The target is a DUF4864 domain-containing protein from Alphaproteobacteria.

Target sequence: MKYILLITISLFFLKNDKALSNVLPNDIFSSVEVIELQMNSLQTNSKVNNAGIYQCWLFAHPENKKYTGPFSNFKRMIADTSYKVLLNSLKFKTNLISKNKKIAKYSVDIDAYDNKRYNLTWVLEKATLDQNCKNCWMTTSVTQPQFIGLLN

Starting minibinder sequence: MDEVRLRALAFMFEVRGLTRDDPELSRHFDELRRALERGASPEEVERLLERLRRAYEEFERREARR

Predicted complex (target, then binder):
């Protein structure tokens, strides 16, 4: 059972070129599960198609999409600023800072591709009812990555 | 997209989740957002981005004292 799931996930990603079958927002996801999905997608992003950044974009809060869109702008914001350390990271760890019914905040430590360690704060909020996914956790902000050390 | 707009988007993304905690931060955020929507010049975007950064720094100082 465990190996069958791993095989299907791998085959799914290998089949996808530009017409990716993405994970869509759903109210079954907890706030930490949204971060993990977004970070896993960024960690495995390919510069060829930027499918990982697109998966991250799908969980951007609708209010954020109004100013960060279209996707080409969001992609540049991630890939061409200090946020680029999110891409192809080696490892990440989330720690809860605070959470209530509407807002969740997490500390995220990242072991980045450049062999440096960074910390940032990830903030999520429940989406409004006029969206495709009412009461879904969606990302509203991520602080600029702060250097905290070198990897060994 | 030019470098100033890119830096503006990146900073707005950083502070967006904090704007509900501070009316001044929210006001400056919205001013910059509206300027971007109307295609404001790079010079105006830079000025508004600096104002937003100052509002954020002041917010951070207040939070650090609590």
């Amino acid at each position: 059972m465990k190996y069958i799931l791993l095989i299907t996930i791998s085959l799914f990603f290998l089949k996808n070129d530009k017409a990716l079958s993405n994970v869509l927002p759903n109210d079954i996801f907890s706030s930490v599960e949204v971060i993990e999905l977004q970070m896993n997608s960024l960690q495995t992003n390919s510069k060829v198609n930027n499918a990982g950044i697109y998966q991250c974009w799908l969980f951007a809060h609708p209010e954020n999409k109004k100013y960060t869109g279209p996707f080409s702008n969001f992609k540049r914001m991630i890939a061409d600023t200090s946020y680029k350390v999110l891409l192809n990271s080696l490892k990440f760890k989330t720690n809860l800072i605070s959470k209530n019914k509407k807002i969740a905040k997490y500390s995220v430590d990242i072991d980045a591709y450049d062999n440096k360690r960074y910390n940032l704060t990830w903030v999520l909020e429940k989406a409004t009812l006029d969206q495709n996914c009412k009461n879904c956790w969606m990302t509203t902000s991520v602080t600029q990555p702060q250097f905290i050390g070198l990897l060994n | 997209m030019d470098e100033v707009r890119l830096r503006a988007l990146a900073f707005m993304f950083e502070v967006r989740g904090l704007t509900r905690d501070d009316p001044e931060l929210s006001r400056h955020f919205d001013e910059l957002r509206r300027a971007l929507e109307r295609g404001a010049s790079p010079e105006e975007v830079e000025r508004l981005l600096e104002r937003l950064r100052r509002a954020y720094e002041e917010f951070e100082r207040r939070e650090a004292r609590r």

All structures and outcomes here come from comparing computer predictions of the complex, and none is measured.

## Variant 1

Q: With the starting design as the baseline, what does M1Y+F11Q+F13H do?

A: It is predicted to be tolerated, and the baseline stays. On the binder's first helix, H13 keeps the phenylalanine's packing against target M77, Y83, S141 and V142, though a backbone hydrogen bond to V142 is lost. This suggests another flat ring can serve here. Binder Y1 still touches target N73, and position 11 still only grazes target Q144.

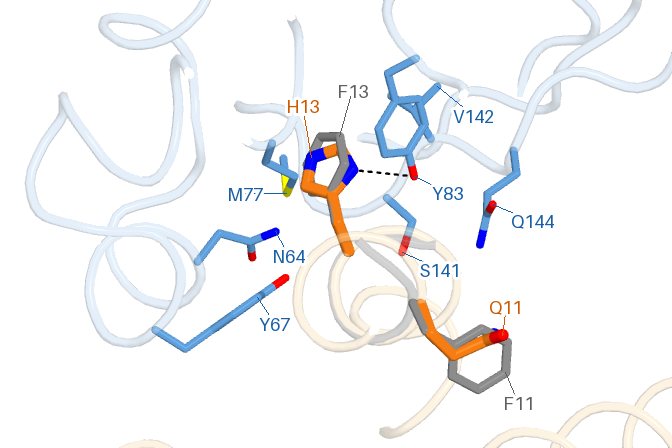
F13H and F11Q, with old side chains in gray and new ones in orange, appear beside target M77, Y83, V142 and Q144 in blue. These views use one predicted model apiece and draw its polar contacts as dashes; the text goes by what most predictions agree on, which may be fewer bonds.

## Variant 2

Q: How does E3D+F11Y+D21E, all in the first helix, fare?

A: Predicted binding is about the same, so it is not adopted. Binder E21 preserves the salt bridge to target K105 despite its extra length. The shorter D3 loses the bridge to target R76, which therefore seems dispensable.

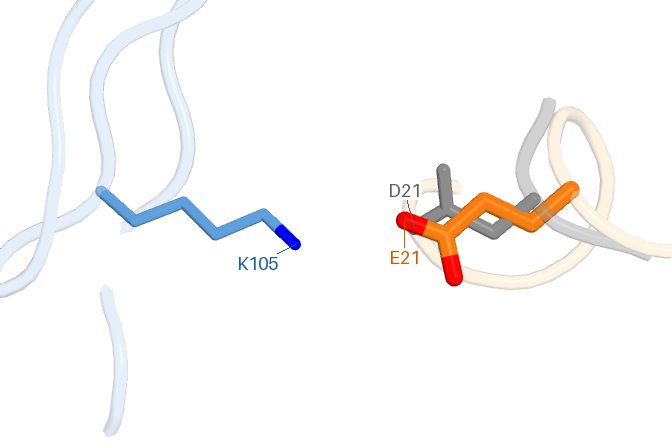
D21E is shown with target K105.

## Variant 3

Q: What happens with F13A alone?

A: It is predicted to be severely damaging, and the binder can no longer be placed reliably. Alanine's methyl group presumably cannot fill the space that the ring occupies among target M77, Y83 and V142.

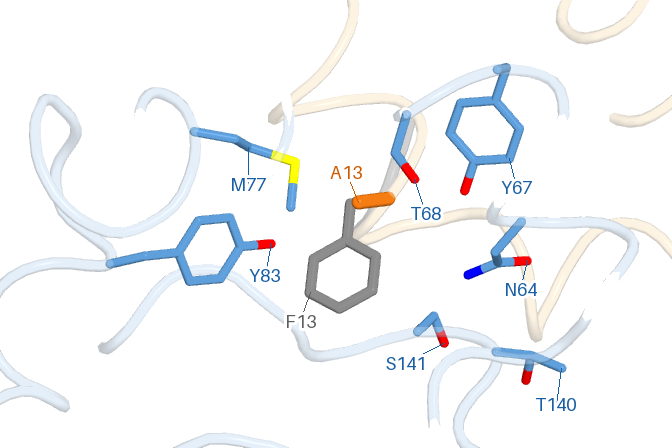
F13A is laid onto the baseline pose near target Y67, M77 and Y83.

## Variant 4

Q: And the neighboring replacement, E14F?

A: This variant is expected to be a weaker binder. Like the glutamate, F14 lies against target T143 and Q144. Its backbone gains hydrogen bonds to target Y83 and S141, while binder F13 loses its bond to target V142. A nonpolar ring may be a poor partner for threonine and glutamine.

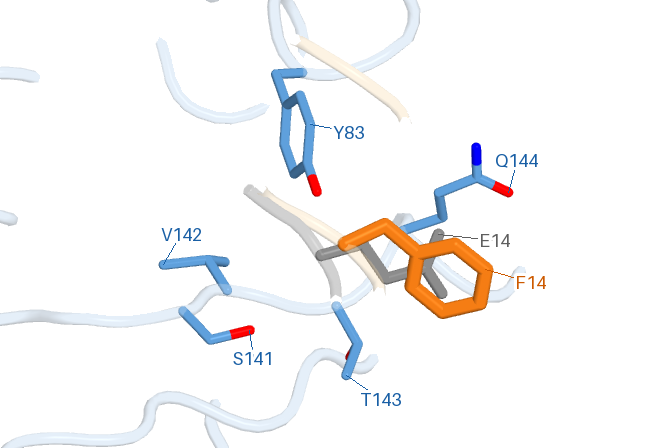
E14F is shown with target Y83, S141, T143 and Q144.

## Variant 5

Q: What comes of A10V+M12L+R16M, along the first helix?

A: The set is predicted to be harmless but brings no gain, and is left behind. Binder V10 settles against target T81, Y83 and Q144, binder L12 stays on target Y67, and binder M16 spreads over target E63, N64, Y67 and T140. Added contact does not necessarily improve a design.

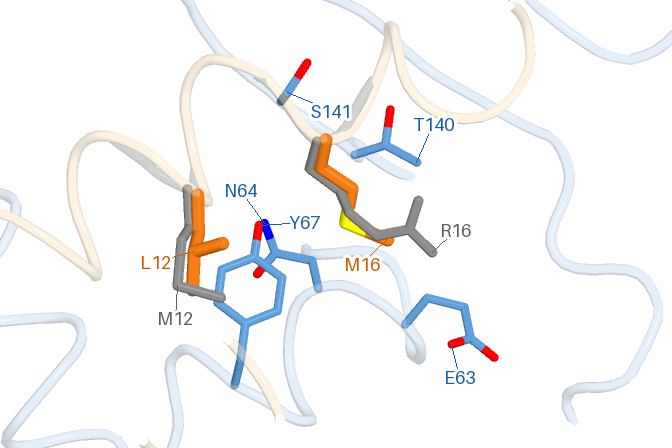
R16M and M12L are shown with target E63, N64, Y67 and T140.

## Variant 6

Q: How does L6F+L18A+R20Q compare with the baseline?

A: Predicted binding is much weaker. Neutral Q20 touches target I103 but gives up the arginine's salt bridge to target E125, which binder R16 picks up. F6 keeps the leucine's partners, yet binder M1 leaves target R76 and binder L9 leaves target M77. Position 18 has no steady contact either way. Lost charge at 20 or added bulk at 6 could be responsible.

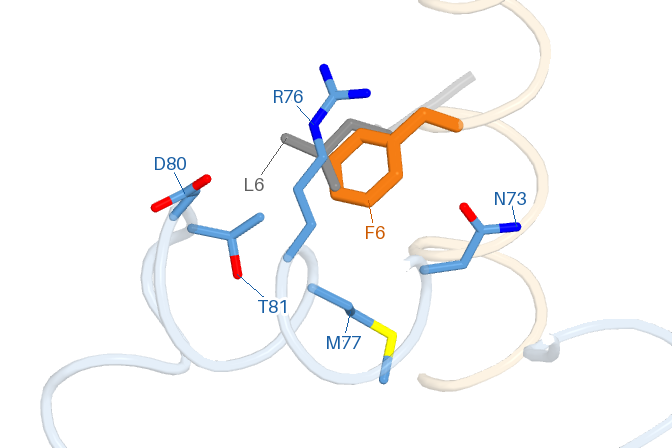
L6F is shown with target R76, M77 and T81.

## Variant 7

Q: What is the effect of L9F+F13Y+F29Y, spanning the first two helices?

A: It is predicted to be very harmful, and no trustworthy arrangement of the complex emerges. In the baseline, binder L9 and F29 share target Y67, while binder L9 and F13 share target M77. Enlarging all three may crowd this patch, but no single replacement can be blamed.

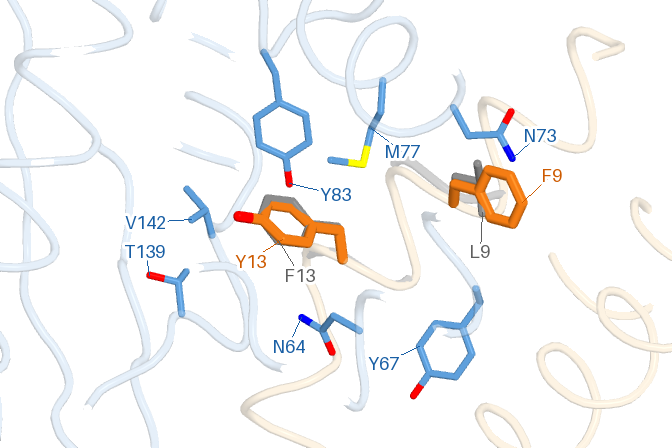
F13Y and L9F are shown with target Y67, M77 and Y83.

## Variant 8

Q: What does E3R+L6W+D21E do?

A: The variant is predicted to bind more weakly. Binder R3 cannot pair with the similarly charged target R76. Bulky W6 rests on target N73 and R76 without the leucine's contacts to M77 and T81, and binder M1 disengages. Since E21 keeps its bridge to target K105, the likely trouble is at the binder's N-terminal end.

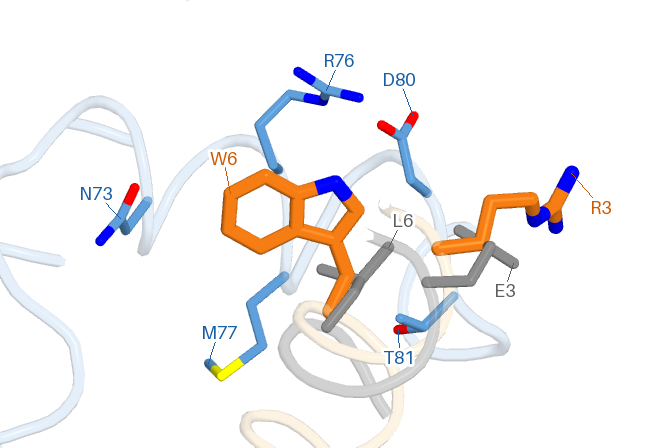
L6W and E3R are shown with target N73, R76, M77 and T81.

## Variant 9

Q: How does E14Q+E57A+F59Y turn out?

A: It is predicted to be tolerated, leaving the baseline unchanged. Binder Q14 stays on target T143 and Q144 and hydrogen bonds to the latter, so polarity may matter more here than charge. Binder F13 again loses its backbone bond to target V142, making that loss an unlikely sole explanation for E14F. Positions 57 and 59, in the third helix, make no lasting target contact.

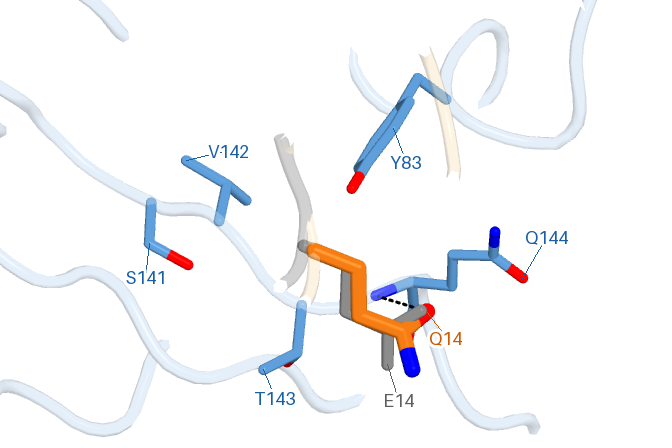
E14Q is shown with target S141, T143 and Q144.

## Variant 10

Q: What about F13K by itself?

A: A far weaker binder is expected, with no dependable placement on the target. Lysine is long, but it lacks a flat face and would probably bury a charge among target M77, Y83 and V142.

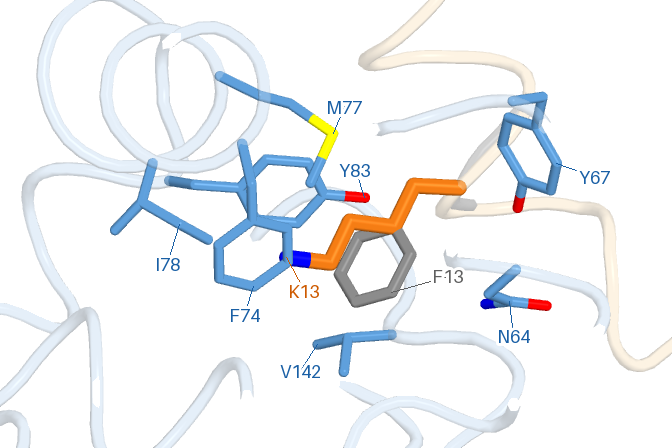
F13K is laid onto the baseline pose among target F74, M77, Y83 and V142.

## Variant 11

Q: What follows from E3K+L6M+E14R?

A: The combination is predicted to be damaging. Binder K3 loses the salt bridge to target R76, and M6 keeps only R76 of the leucine's partners. Binder R14 leaves target T143 and Q144, though its backbone bonds to target S141. Any of these losses may contribute.

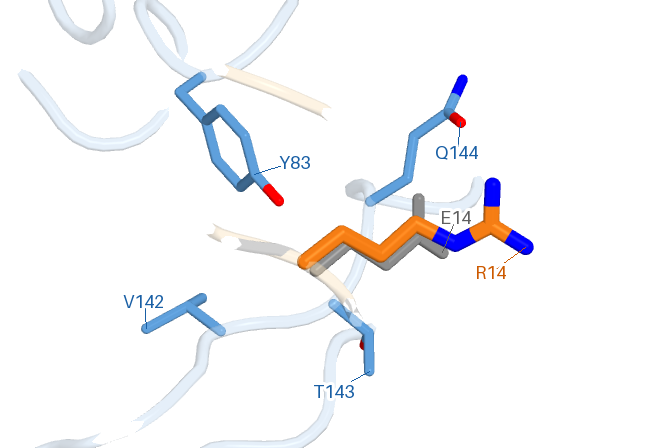
E14R is shown with target Y83, V142, T143 and Q144.

## Variant 12

Q: How does the binder respond to L6M+L9A+R16K?

A: Predicted binding is weaker. M6 and K16 retain the old contacts, whereas the small A9 touches target T68 in place of Y67 and M77. Binder R33 also leaves target Y67. Thinner hydrophobic packing around position 9 is a plausible cause, though it is not isolated.

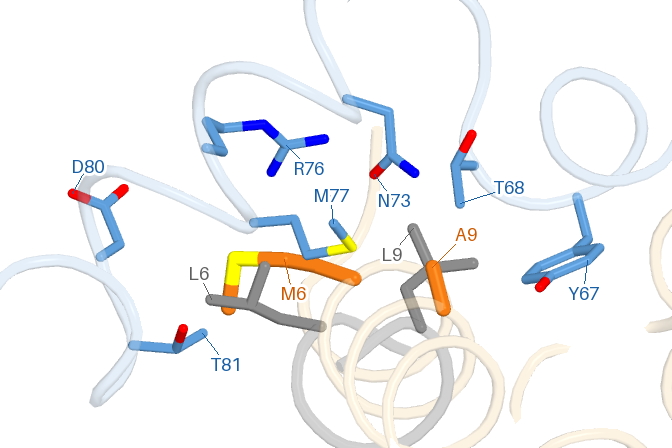
L6M and L9A are shown with target Y67, T68, R76 and M77.

## Variant 13

Q: What does the single replacement F11N do?

A: It is predicted to be advantageous, and this variant becomes the baseline. Where phenylalanine only brushes target Q144, the small amide of N11 hydrogen bonds to it, as binder E14 now does too. Binder F13 gains contact with target N64, while binder R16 leaves target T140. A polar partner seems to suit Q144, and geometry may matter, since the longer Q11 forms no such bond in variant 1.

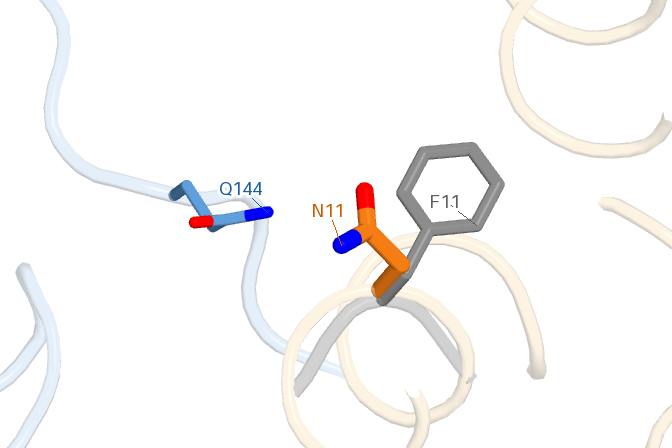
F11N is shown with target Q144.

## Variant 14

Q: On this baseline, what does N11Q+G17K+R20E do?

A: It is predicted to be highly damaging, and the binder's position becomes uncertain. The baseline contacts suggest several causes. Q11 may miss the bond to target Q144, K17 adds bulk where the glycine backbone bonds to target S141, and E20 puts an acid opposite the acidic target E125.

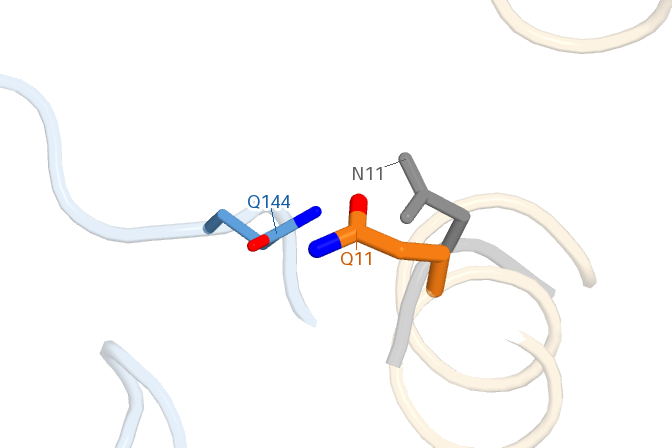
N11Q is laid onto the baseline pose beside target Q144.

## Variant 15

Q: Where does F13Y+R16K+R53G leave the design?

A: Predicted binding is essentially unchanged, and the baseline is kept. Y13 retains the phenylalanine's contacts and adds target F74, so tyrosine alone probably does not explain variant 7. K16 stays on target Y67 without the bridge to target E63 that R16 makes in this baseline. G53 drops a marginal contact with target Q144. Binder N11 also loses its bond there, a caution against crediting that bond alone for variant 13.

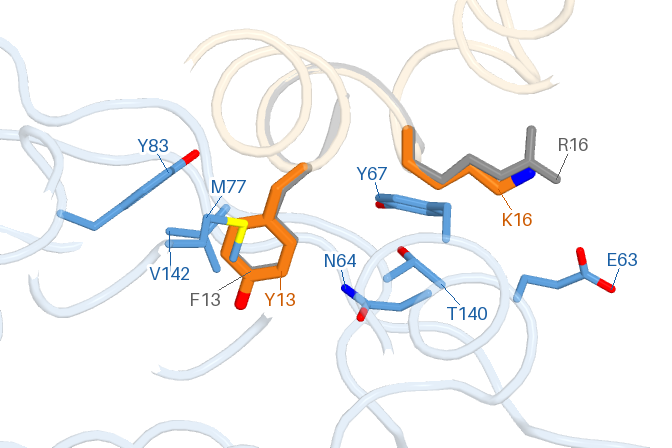
F13Y and R16K are shown with target E63, Y67, M77 and Y83.

## Variant 16

Q: What is the result of L9Y+R20E+Y56F?

A: The variant is predicted to bind far more weakly, and it shifts on the target. Binder E20 sits near target E125, likely turning attraction into repulsion. Y9 lies on target Y67 instead of M77, and F56 loses a faint contact with target T143. Charge reversal is a reasonable suspect, but the larger ring at 9 may share the blame.

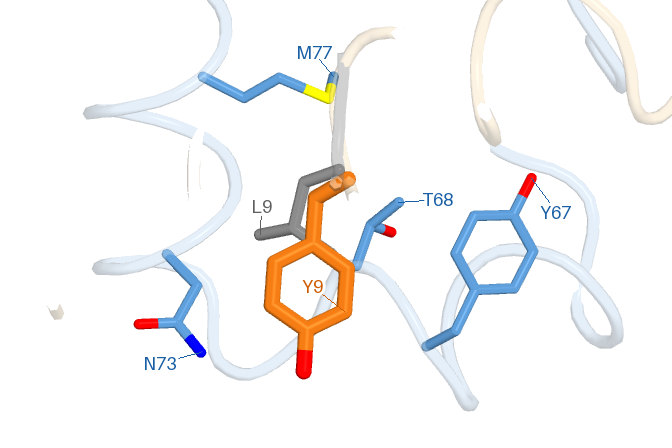
L9Y is shown with target Y67, T68, N73 and M77.

## Variant 17

Q: How does R16K+L18Y+E31R fare?

A: It is predicted to be helpful and becomes the baseline. Binder L18 hardly reaches target K105, whereas Y18 lays its broad side chain against target V123 and T143. K16 contacts target Y67 and T140 without the E63 salt bridge, and binder M1 loses its backbone bond to target R76. R31, in the second helix, has no steady target contact. The tyrosine's new packing is the likeliest benefit, although no variant tests it alone.

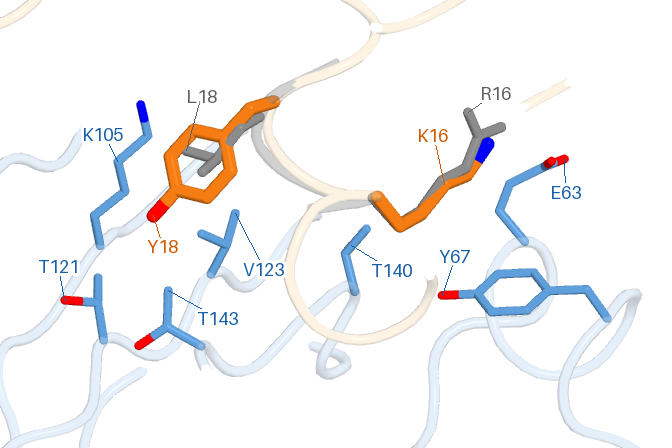
R16K and L18Y are shown with target Y67, V123, T140 and T143.

## What the target favors

The best design overall is variant 17, which carries F11N+R16K+L18Y+E31R and is predicted to bind more tightly than the start.

Final sequence: MDEVRLRALANMFEVKGYTRDDPELSRHFDRLRRALERGASPEEVERLLERLRRAYEEFERREARR

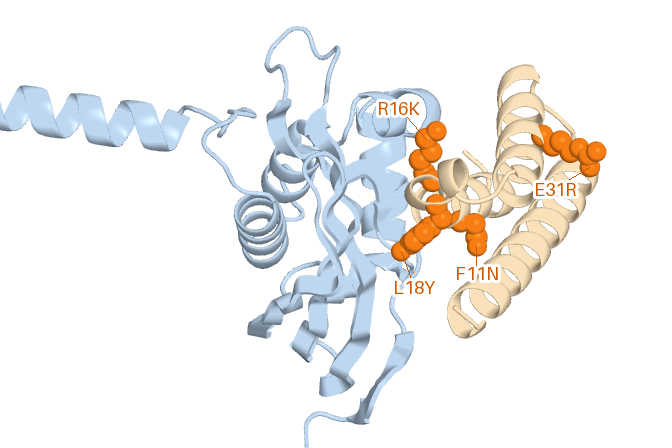
The whole final complex shows the target in pale blue and the binder in pale orange, with side chains that differ from the start as orange spheres.

The binder's first helix carries most of the interface. The predictions most clearly favor an aromatic ring at position 13, against target M77, Y83 and V142. Phenylalanine, tyrosine and histidine all serve, while alanine and lysine are strongly disfavored. Near target Q144, they favor asparagine at 11 and glutamate or glutamine at 14 over phenylalanine at either.

Other preferences rest on combined replacements and are less certain. The predictions favor leucines at 6 and 9 for the patch around target M77, tyrosine at 18 for target V123 and T143, and arginine at 20 for target E125. Glycine at 17 and an acid at 21, facing target K105, seem worth keeping, while position 16 accepts arginine, lysine or methionine. The replacements to avoid appear to be those that resize the two leucines, or that remove or reverse the positive charge at 20.